# Substitutions in a minibinder against a Streptomyces VOC family protein

The target is a VOC family protein from an unclassified Streptomyces.

Target sequence: MSISIGNVCIDTTGLAGASVFWQAVTGYEIASSDGATTYLQDPAKSAVGLSLQRVPEPRVGKNRTHVNLSTDDLACQVDRISELGATVVRRFDEDGWVVLADPAGNQFCVIAA

Starting binder sequence: SKWSIAVTRALIEIGDMFEEKLGPSADFTIALLYFYLAFRKGKKALLEELEEIKKKYPQFYELFKKLVEIILKISDPKEVYNKMIEAIEEFLN

In silico complex, binder last:
Amino acid sequence: MSISIGNVCIDTTGLAGASVFWQAVTGYEIASSDGATTYLQDPAKSAVGLSLQRVPEPRVGKNRTHVNLSTDDLACQVDRISELGATVVRRFDEDGWVVLADPAGNQFCVIAA
Amino acid sequence: SKWSIAVTRALIEIGDMFEEKLGPSADFTIALLYFYLAFRKGKKALLEELEEIKKKYPQFYELFKKLVEIILKISDPKEVYNKMIEAIEEFLN
């Protein structure tokens, strides 16, 4: 018997827009979508998958868990992700990461590998 | 490209505008997500997906037909974004 993290779920009030945003950010492929949840998976099948789940409540307060995205070009990816509609929450560029929020306000980090 | 980002931004906003006005829709979410994927693949895939939307989601066909026309005709990033937003505004009104 074993247990592992199979998927990271991001709750969102707007599923259609969040699904496009996170697919555009990650380049993950669509595993499935049933209108309540969209499942995205790494096309290389090596990284953990993402899901987007519709919830009625907007985010209140800070995320107690968040996704960390790794990149070999922090500045380029922060610019691209911001142009896709993310908001820069706080920059730690000298330390190698930036905190962003997706259009629904869910916070995540982009981290230099 | 700036043009590709502008199209993607518009599709994200279209998703939000639809759900704000009409509430969540499984069919619209699925149609929008596969439309975005087809856009990334190119013109041939986009036209094929429009045909699938006509068959599967005829209630959304006129919106997506207009979006294809805009995407294929307009190369300016600001103009393509604005025209796509106008298209969803007309659809929702």
């Amino acid at each position: 018997m074993s247990i592992s993290i199979g998927n990271v779920c991001i709750d969102t009030t707007g599923l259609a827009g969040a699904s496009v945003f996170w697919q555009a950010v990650t380049g993950y492929e669509i595993a499935s979508s049933d209108g309540a949840t969209t499942y995205l998976q790494d096309p290389a099948k090596s990284a953990v998958g993402l899901s987007l789940q519709r919830v009625p409540e907007p985010r209140v307060g800070k995320n107690r868990t968040h996704v960390n995205l790794s990149t070999d070009d922090l500045a380029c990816q922060v610019d691209r992700i911001s142009e896709l509609g993310a908001t820069v929450v706080r920059r730690f560029d000298e330390d190698g990461w930036v905190v962003l929020a997706d259009p629904a306000g869910n916070q995540f980090c982009v981290i230099a590998a | 490209s700036k043009w590709s980002i502008a199209v993607t931004r518009a599709l994200i906003e279209i998703g939000d505008m639809f759900e704000e006005k009409l509430g969540p829709s499984a069919d619209f979410t699925i149609a929008l997500l596969y439309f975005y994927l087809a856009f990334r693949k190119g013109k041939k895939a986009l036209l094929e997906e429009l045909e699938e939307i006509k068959k599967k989601y005829p209630q959304f066909y006129e919106l997506f037909k207009k979006l294809v026309e805009i995407i294929l005709k307009i190369s300016d990033p600001k103009e393509v974004y604005n025209k796509m937003i106008e298209a969803i505004e007309e659809f929702l009104n």

Every structure and every effect on binding described here comes from computation rather than experiment.

## 1. T8F

The starting design serves as the first reference. In its first helix, Thr8 rests against target Leu84. With T8F, predicted binding deteriorates.

Phe8 also reaches target Val20 and Ala24, but binder Arg9 trades its packing on target Leu84 for nearby backbone hydrogen bonds. The ring may displace its neighbours.

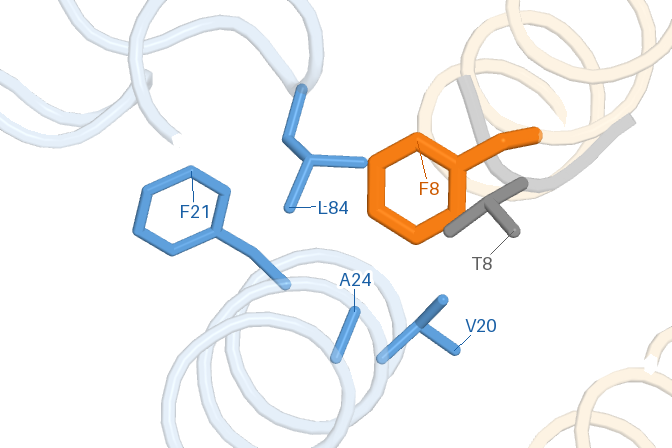
T8F near target Val20, Phe21, Ala24 and Leu84, with the old side chain gray, the new one orange and target residues blue. Here and below, any dashes link polar atoms that lie close in one sampled model; the description keeps to bonds found in a majority of the models.

## 2. G15H, E19W and Y36L

Binder Gly15 grazes target Ala16 and Gly17. Binder Glu19 hydrogen-bonds to the backbone of target Leu15 and Ala16 and pairs with target Arg54, while Tyr36, in the binder's second helix, covers target Val20, Gln23 and Ala24. The predicted effect on binding is a large reduction.

The variant cannot be placed reliably. Crowding and loss of the carboxylate are plausible causes, but the substitutions cannot be judged separately.

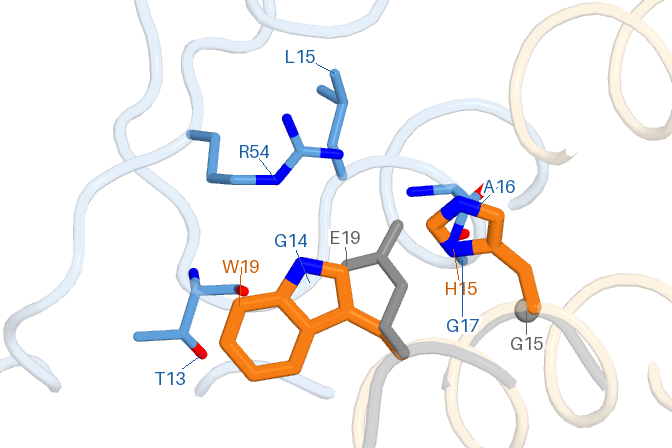
G15H and E19W, superimposed on the reference pose, near target Leu15, Ala16, Gly17 and Arg54.

## 3. R9L

Binder Arg9 lies against target Leu84. Under R9L, the modelled affinity hardly moves.

Leucine keeps that contact, suggesting that arginine contributes here through its hydrocarbon stem. The reference retains Arg9.

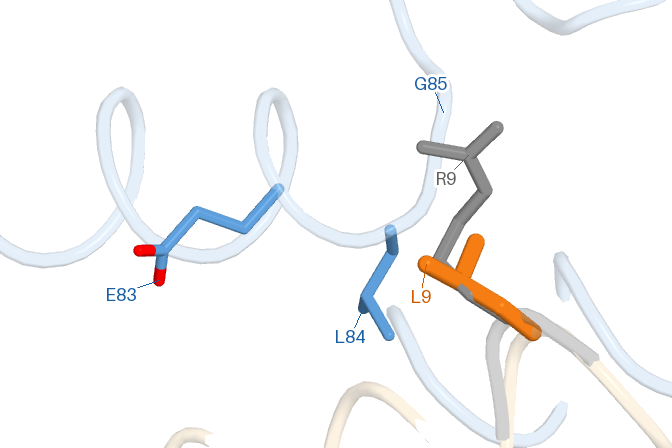
R9L beside target Glu83, Leu84 and Gly85.

## 4. I12T, P24A and Y36D

Binder Ile12 meets target Gly17, Val20 and Phe21; the binder's loop residue Pro24 touches target Arg54; and binder Tyr36 covers target Val20, Gln23 and Ala24. In this model, the substitutions leave the binder no better or worse, and none is kept.

Thr12 retains only target Gly17, Asp36 only target Val20, and the new alanine still meets target Arg54. Binder Ile5 gains target Leu84, but the contacts do not clearly explain why the lost packing is tolerated.

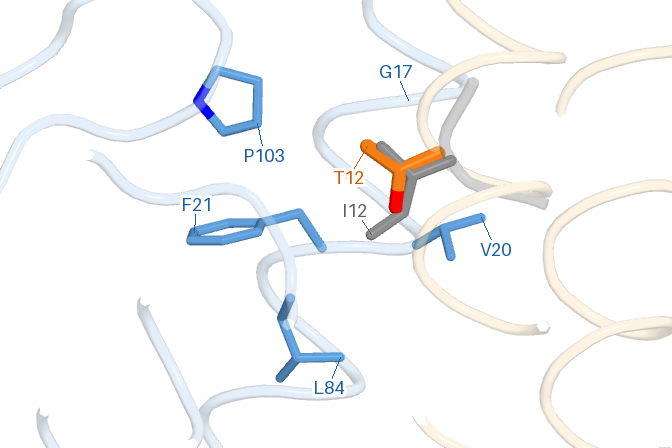
I12T with target Gly17, Val20, Phe21 and Leu84.

## 5. L33W

Leu33, in the binder's second helix, sits against target Ser19, Val20 and Ile30. With L33W, computed binding comes out weaker than for the reference.

Tryptophan hydrogen-bonds to target Gln23 and touches Glu29 and Ile30 there, but leaves Ser19 and Val20. It is probably too bulky for the space leucine occupies.

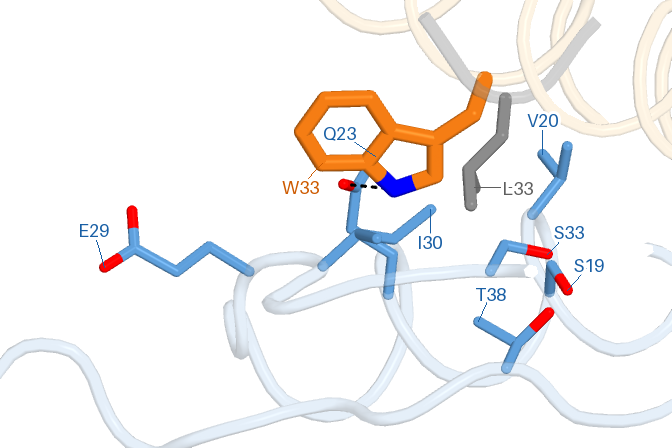
L33W among target Ser19, Val20, Gln23, Glu29 and Ile30.

## 6. R9D, L33Y and Y36E

Binder Arg9 contacts target Leu84, while binder Leu33 and Tyr36 share target Val20. These substitutions are predicted to make a far poorer binder than the reference.

No dependable binding arrangement emerges. Carboxylates near nonpolar surface and another large ring at position 33 could each contribute, although the earlier Asp36 variant tolerates an acid.

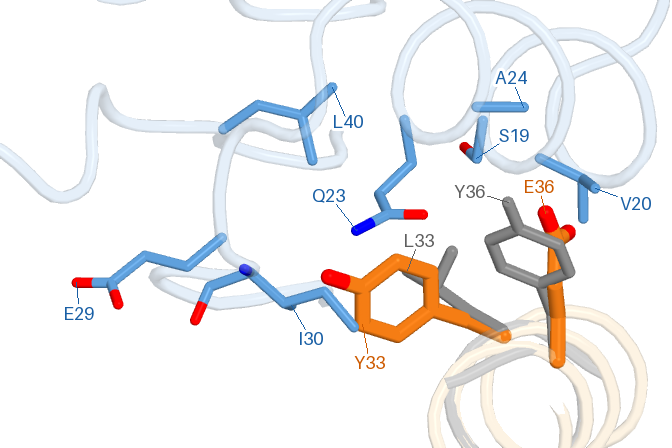
L33Y and Y36E, superimposed on the reference pose, near target Val20, Gln23, Ala24 and Ile30.

## 7. D16E

Asp16, in the binder's first helix, only brushes target Gly14 and Gly17. With D16E, predicted binding improves, and this variant becomes the reference.

Glu16 itself merely skims target Gly17 and Pro103. Elsewhere, binder Ala26 and Thr29 reach target Gly35, and Thr29 hydrogen-bonds to target Arg54, so the benefit may come from a small resettling of the binder.

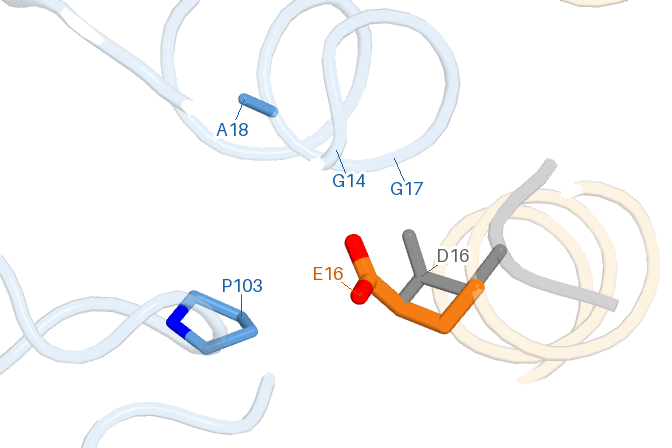
D16E near target Gly14, Gly17 and Pro103.

## 8. L37Q

Leu37, in the binder's second helix, leans on target Gln23 and Ile30. The computed effect of L37Q on binding is a large improvement, and it is carried forward.

Gln37 still packs against target Ile30 and adds a hydrogen bond to its backbone, while binder Arg40 bonds to the backbone of target Gly27. The amide probably satisfies an exposed polar group on the target's strand, which leucine's side chain cannot do.

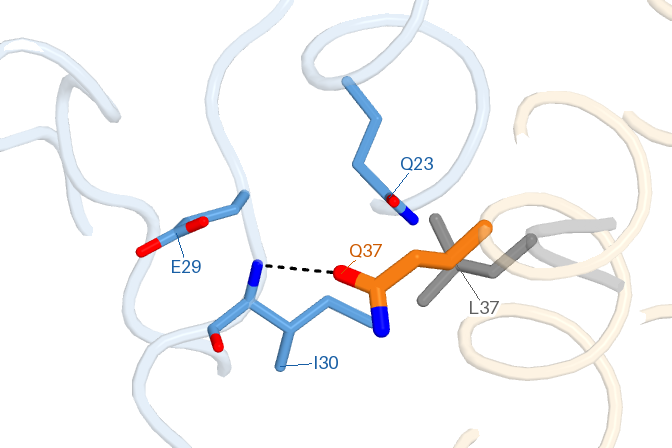
L37Q beside target Gln23, Glu29 and Ile30.

## 9. R9N

Binder Arg9 now touches target Leu84 and Gly85. Under R9N, the expected affinity moves downward.

Asn9 keeps target Leu84 and bonds to the backbone of target Glu83, but no longer reaches Gly85. Since leucine is tolerated, this position may need more hydrocarbon than a short polar side chain offers.

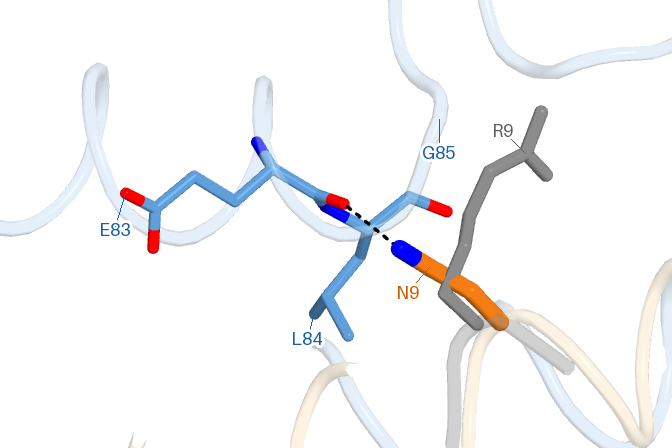
R9N with target Glu83, Leu84 and Gly85.

## 10. I30Q

The binder's own Ile30, in its second helix, lies over target Ser33, Asp34 and Gly35. In this model, I30Q leaves binding essentially unchanged and is not adopted.

Gln30 exchanges packing on target Ser33 for a hydrogen bond to its backbone and keeps the other contacts, apparently an even trade.

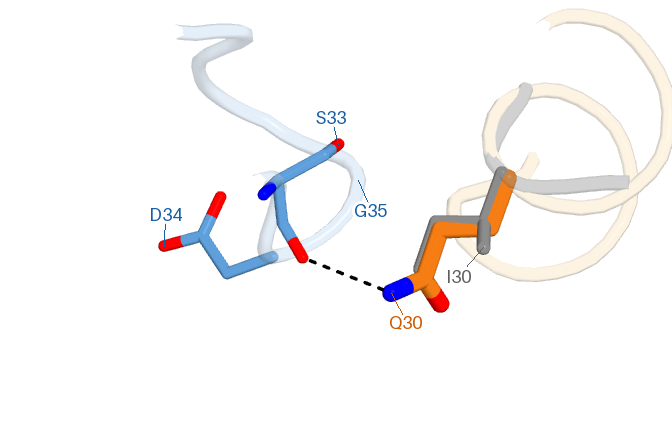
I30Q alongside target Ser33, Asp34 and Gly35.

## 11. I12Y, E16I and A26S

Binder Ile12 nestles among target Gly17, Val20, Phe21 and Leu84. Binder Glu16 grazes target Pro103, and binder Ala26 meets target Gly35. With these substitutions, predicted binding comes out far weaker.

Tyr12 reaches target Pro103 but loses Val20 and Leu84; Ile16 has no lasting contact, and Ser26 keeps target Gly35. A poorly fitting ring is a plausible cause, though the loss of Glu16 may also matter.

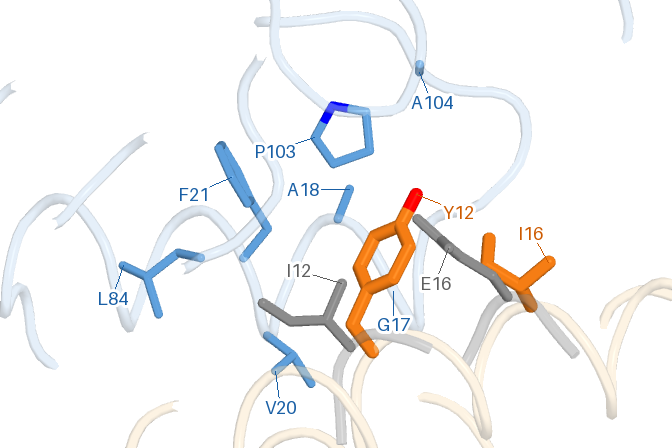
I12Y and E16I near target Gly17, Val20, Phe21, Leu84 and Pro103.

## 12. R40K

Arg40, in the binder's second helix, hydrogen-bonds to the backbone of target Gln23, Gly27 and Tyr28. R40K is predicted to be on par with the reference, which keeps arginine.

Lys40 makes no persistent contact, so those bonds seem to add little, perhaps because water replaces them readily.

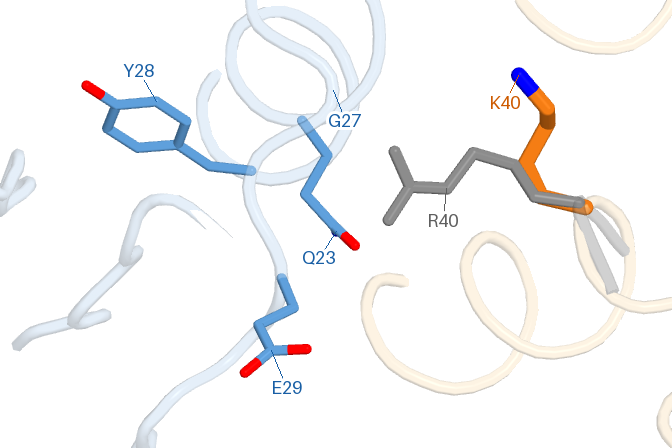
R40K beside target Gln23, Gly27 and Tyr28.

## 13. Y34A

Tyr34, in the binder's second helix, rests on target Ile30. With Y34A, modelled binding deteriorates sharply.

Alanine loses this contact. Binder Ala26 and Ile30 also leave target Gly35, and binder Thr29 loses its bond to target Arg54, suggesting that the ring helps seat the whole helix.

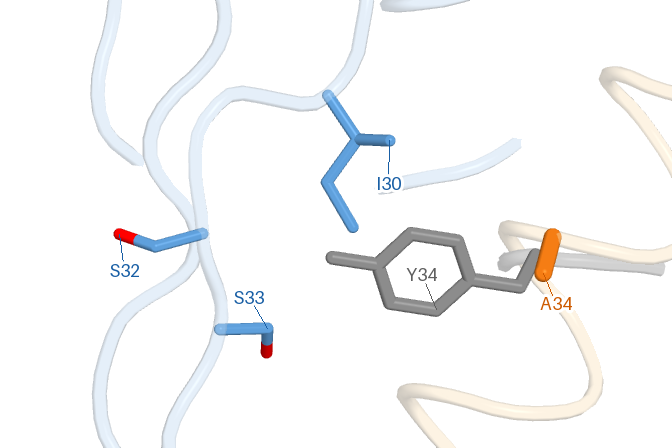
Y34A near target Ile30, Ser32 and Ser33.

## 14. I12Q

Binder Ile12 occupies the nonpolar patch of target Gly17, Val20, Phe21 and Leu84. The predicted effect of I12Q on binding is a reduction.

Gln12 keeps target Val20 and Phe21 and bonds to the Leu84 backbone, but binder Glu19 loses its hold on target Gly14 and Ala16. Because the Thr12 variant is tolerated, length or shape may matter more than polarity alone.

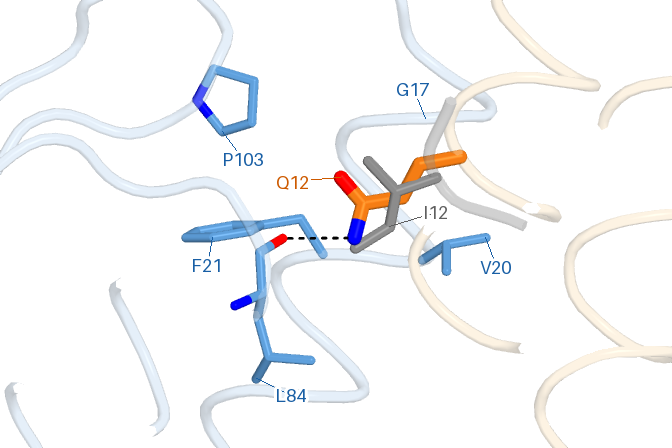
I12Q among target Gly17, Val20, Phe21 and Leu84.

## 15. S4L, L33A and Q37K

Ser4, in the binder's first helix, has no stable target contact. Binder Leu33 touches target Ser19 and Ile30, its backbone bonding to target Gln23, and binder Gln37 holds target Ile30. In this model, the substitutions leave the binder better at binding, and all are kept.

Leu4 remains free of the target, and Ala33 keeps only the backbone bond. Lys37 preserves the interactions with target Ile30 and adds target Glu29, which also forms a salt bridge with binder Lys41. Binder Tyr34 bonds to the backbone of target Ala31. Less bulk and complementary charge may let the helix settle better, but no substitution is tested alone.

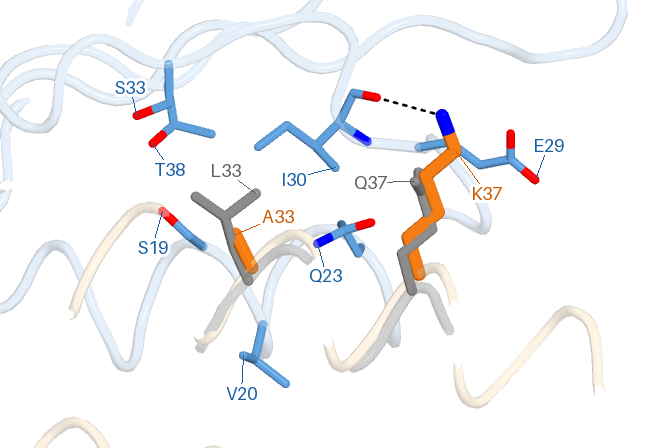
L33A and Q37K near target Ser19, Gln23, Glu29 and Ile30.

## 16. K2N, R9K and P24H

Binder Lys2 skims target Glu83, binder Arg9 engages target Leu84 and Gly85, and binder Pro24 touches target Arg54. With these substitutions, computed binding comes out about equal to the reference, which stands.

His24 adds target Leu15 and a bond to the backbone of target Gly35, but target Arg54 loses its polar links to binder Glu19 and Thr29. Asn2 and Lys9 make little or no contact. Gains and losses may cancel.

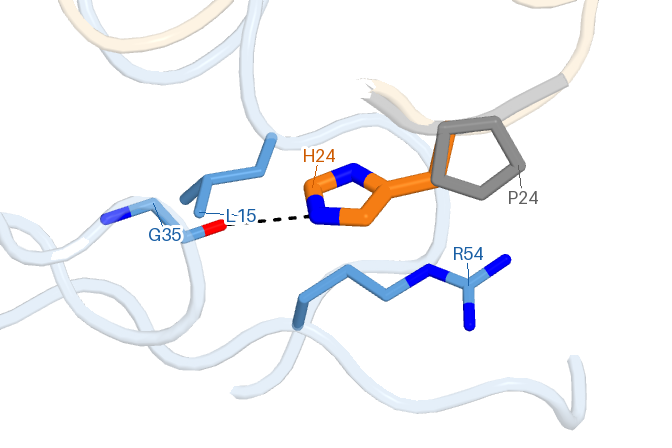
P24H with target Leu15, Gly35 and Arg54.

## The best design and what the target favors

The best design is variant 15, which carries S4L, D16E, L33A and L37K relative to the start. It is predicted to bind far better than the starting design, with a confidently modelled interface.

Final binder sequence: SKWLIAVTRALIEIGEMFEEKLGPSADFTIALAYFYKAFRKGKKALLEELEEIKKKYPQFYELFKKLVEIILKISDPKEVYNKMIEAIEEFLN

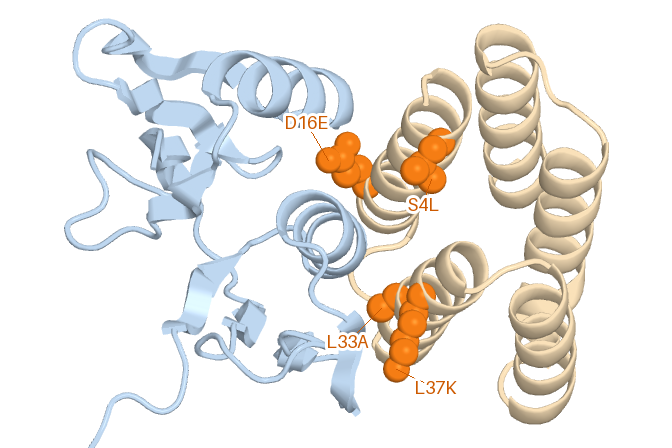
The final complex, with the target pale blue, the binder pale orange and side chains that differ from the start as orange spheres.

On the binder's first helix, the predictions favor a compact, branched residue at position 12 against target Val20, Phe21 and Leu84, with threonine over phenylalanine at 8 and some hydrocarbon reach at 9. They prefer glutamate to aspartate at 16. Binder Glu19 links the backbone of target Ala16 with target Arg54, although its contribution is never isolated.

On the second helix, they favor Tyr34 against target Ile30 and a long hydrogen-bond donor at 37, glutamine or lysine, directed at that residue's backbone. Alanine at 33 and positive charge near target Glu29 are favored in combination. The predictions argue against large rings at 8 and 33, glutamine and possibly tyrosine at 12, short polar residues at 9, and truncation of Tyr34. Hydrogen bonds from binder positions 30 and 40 bring little predicted benefit.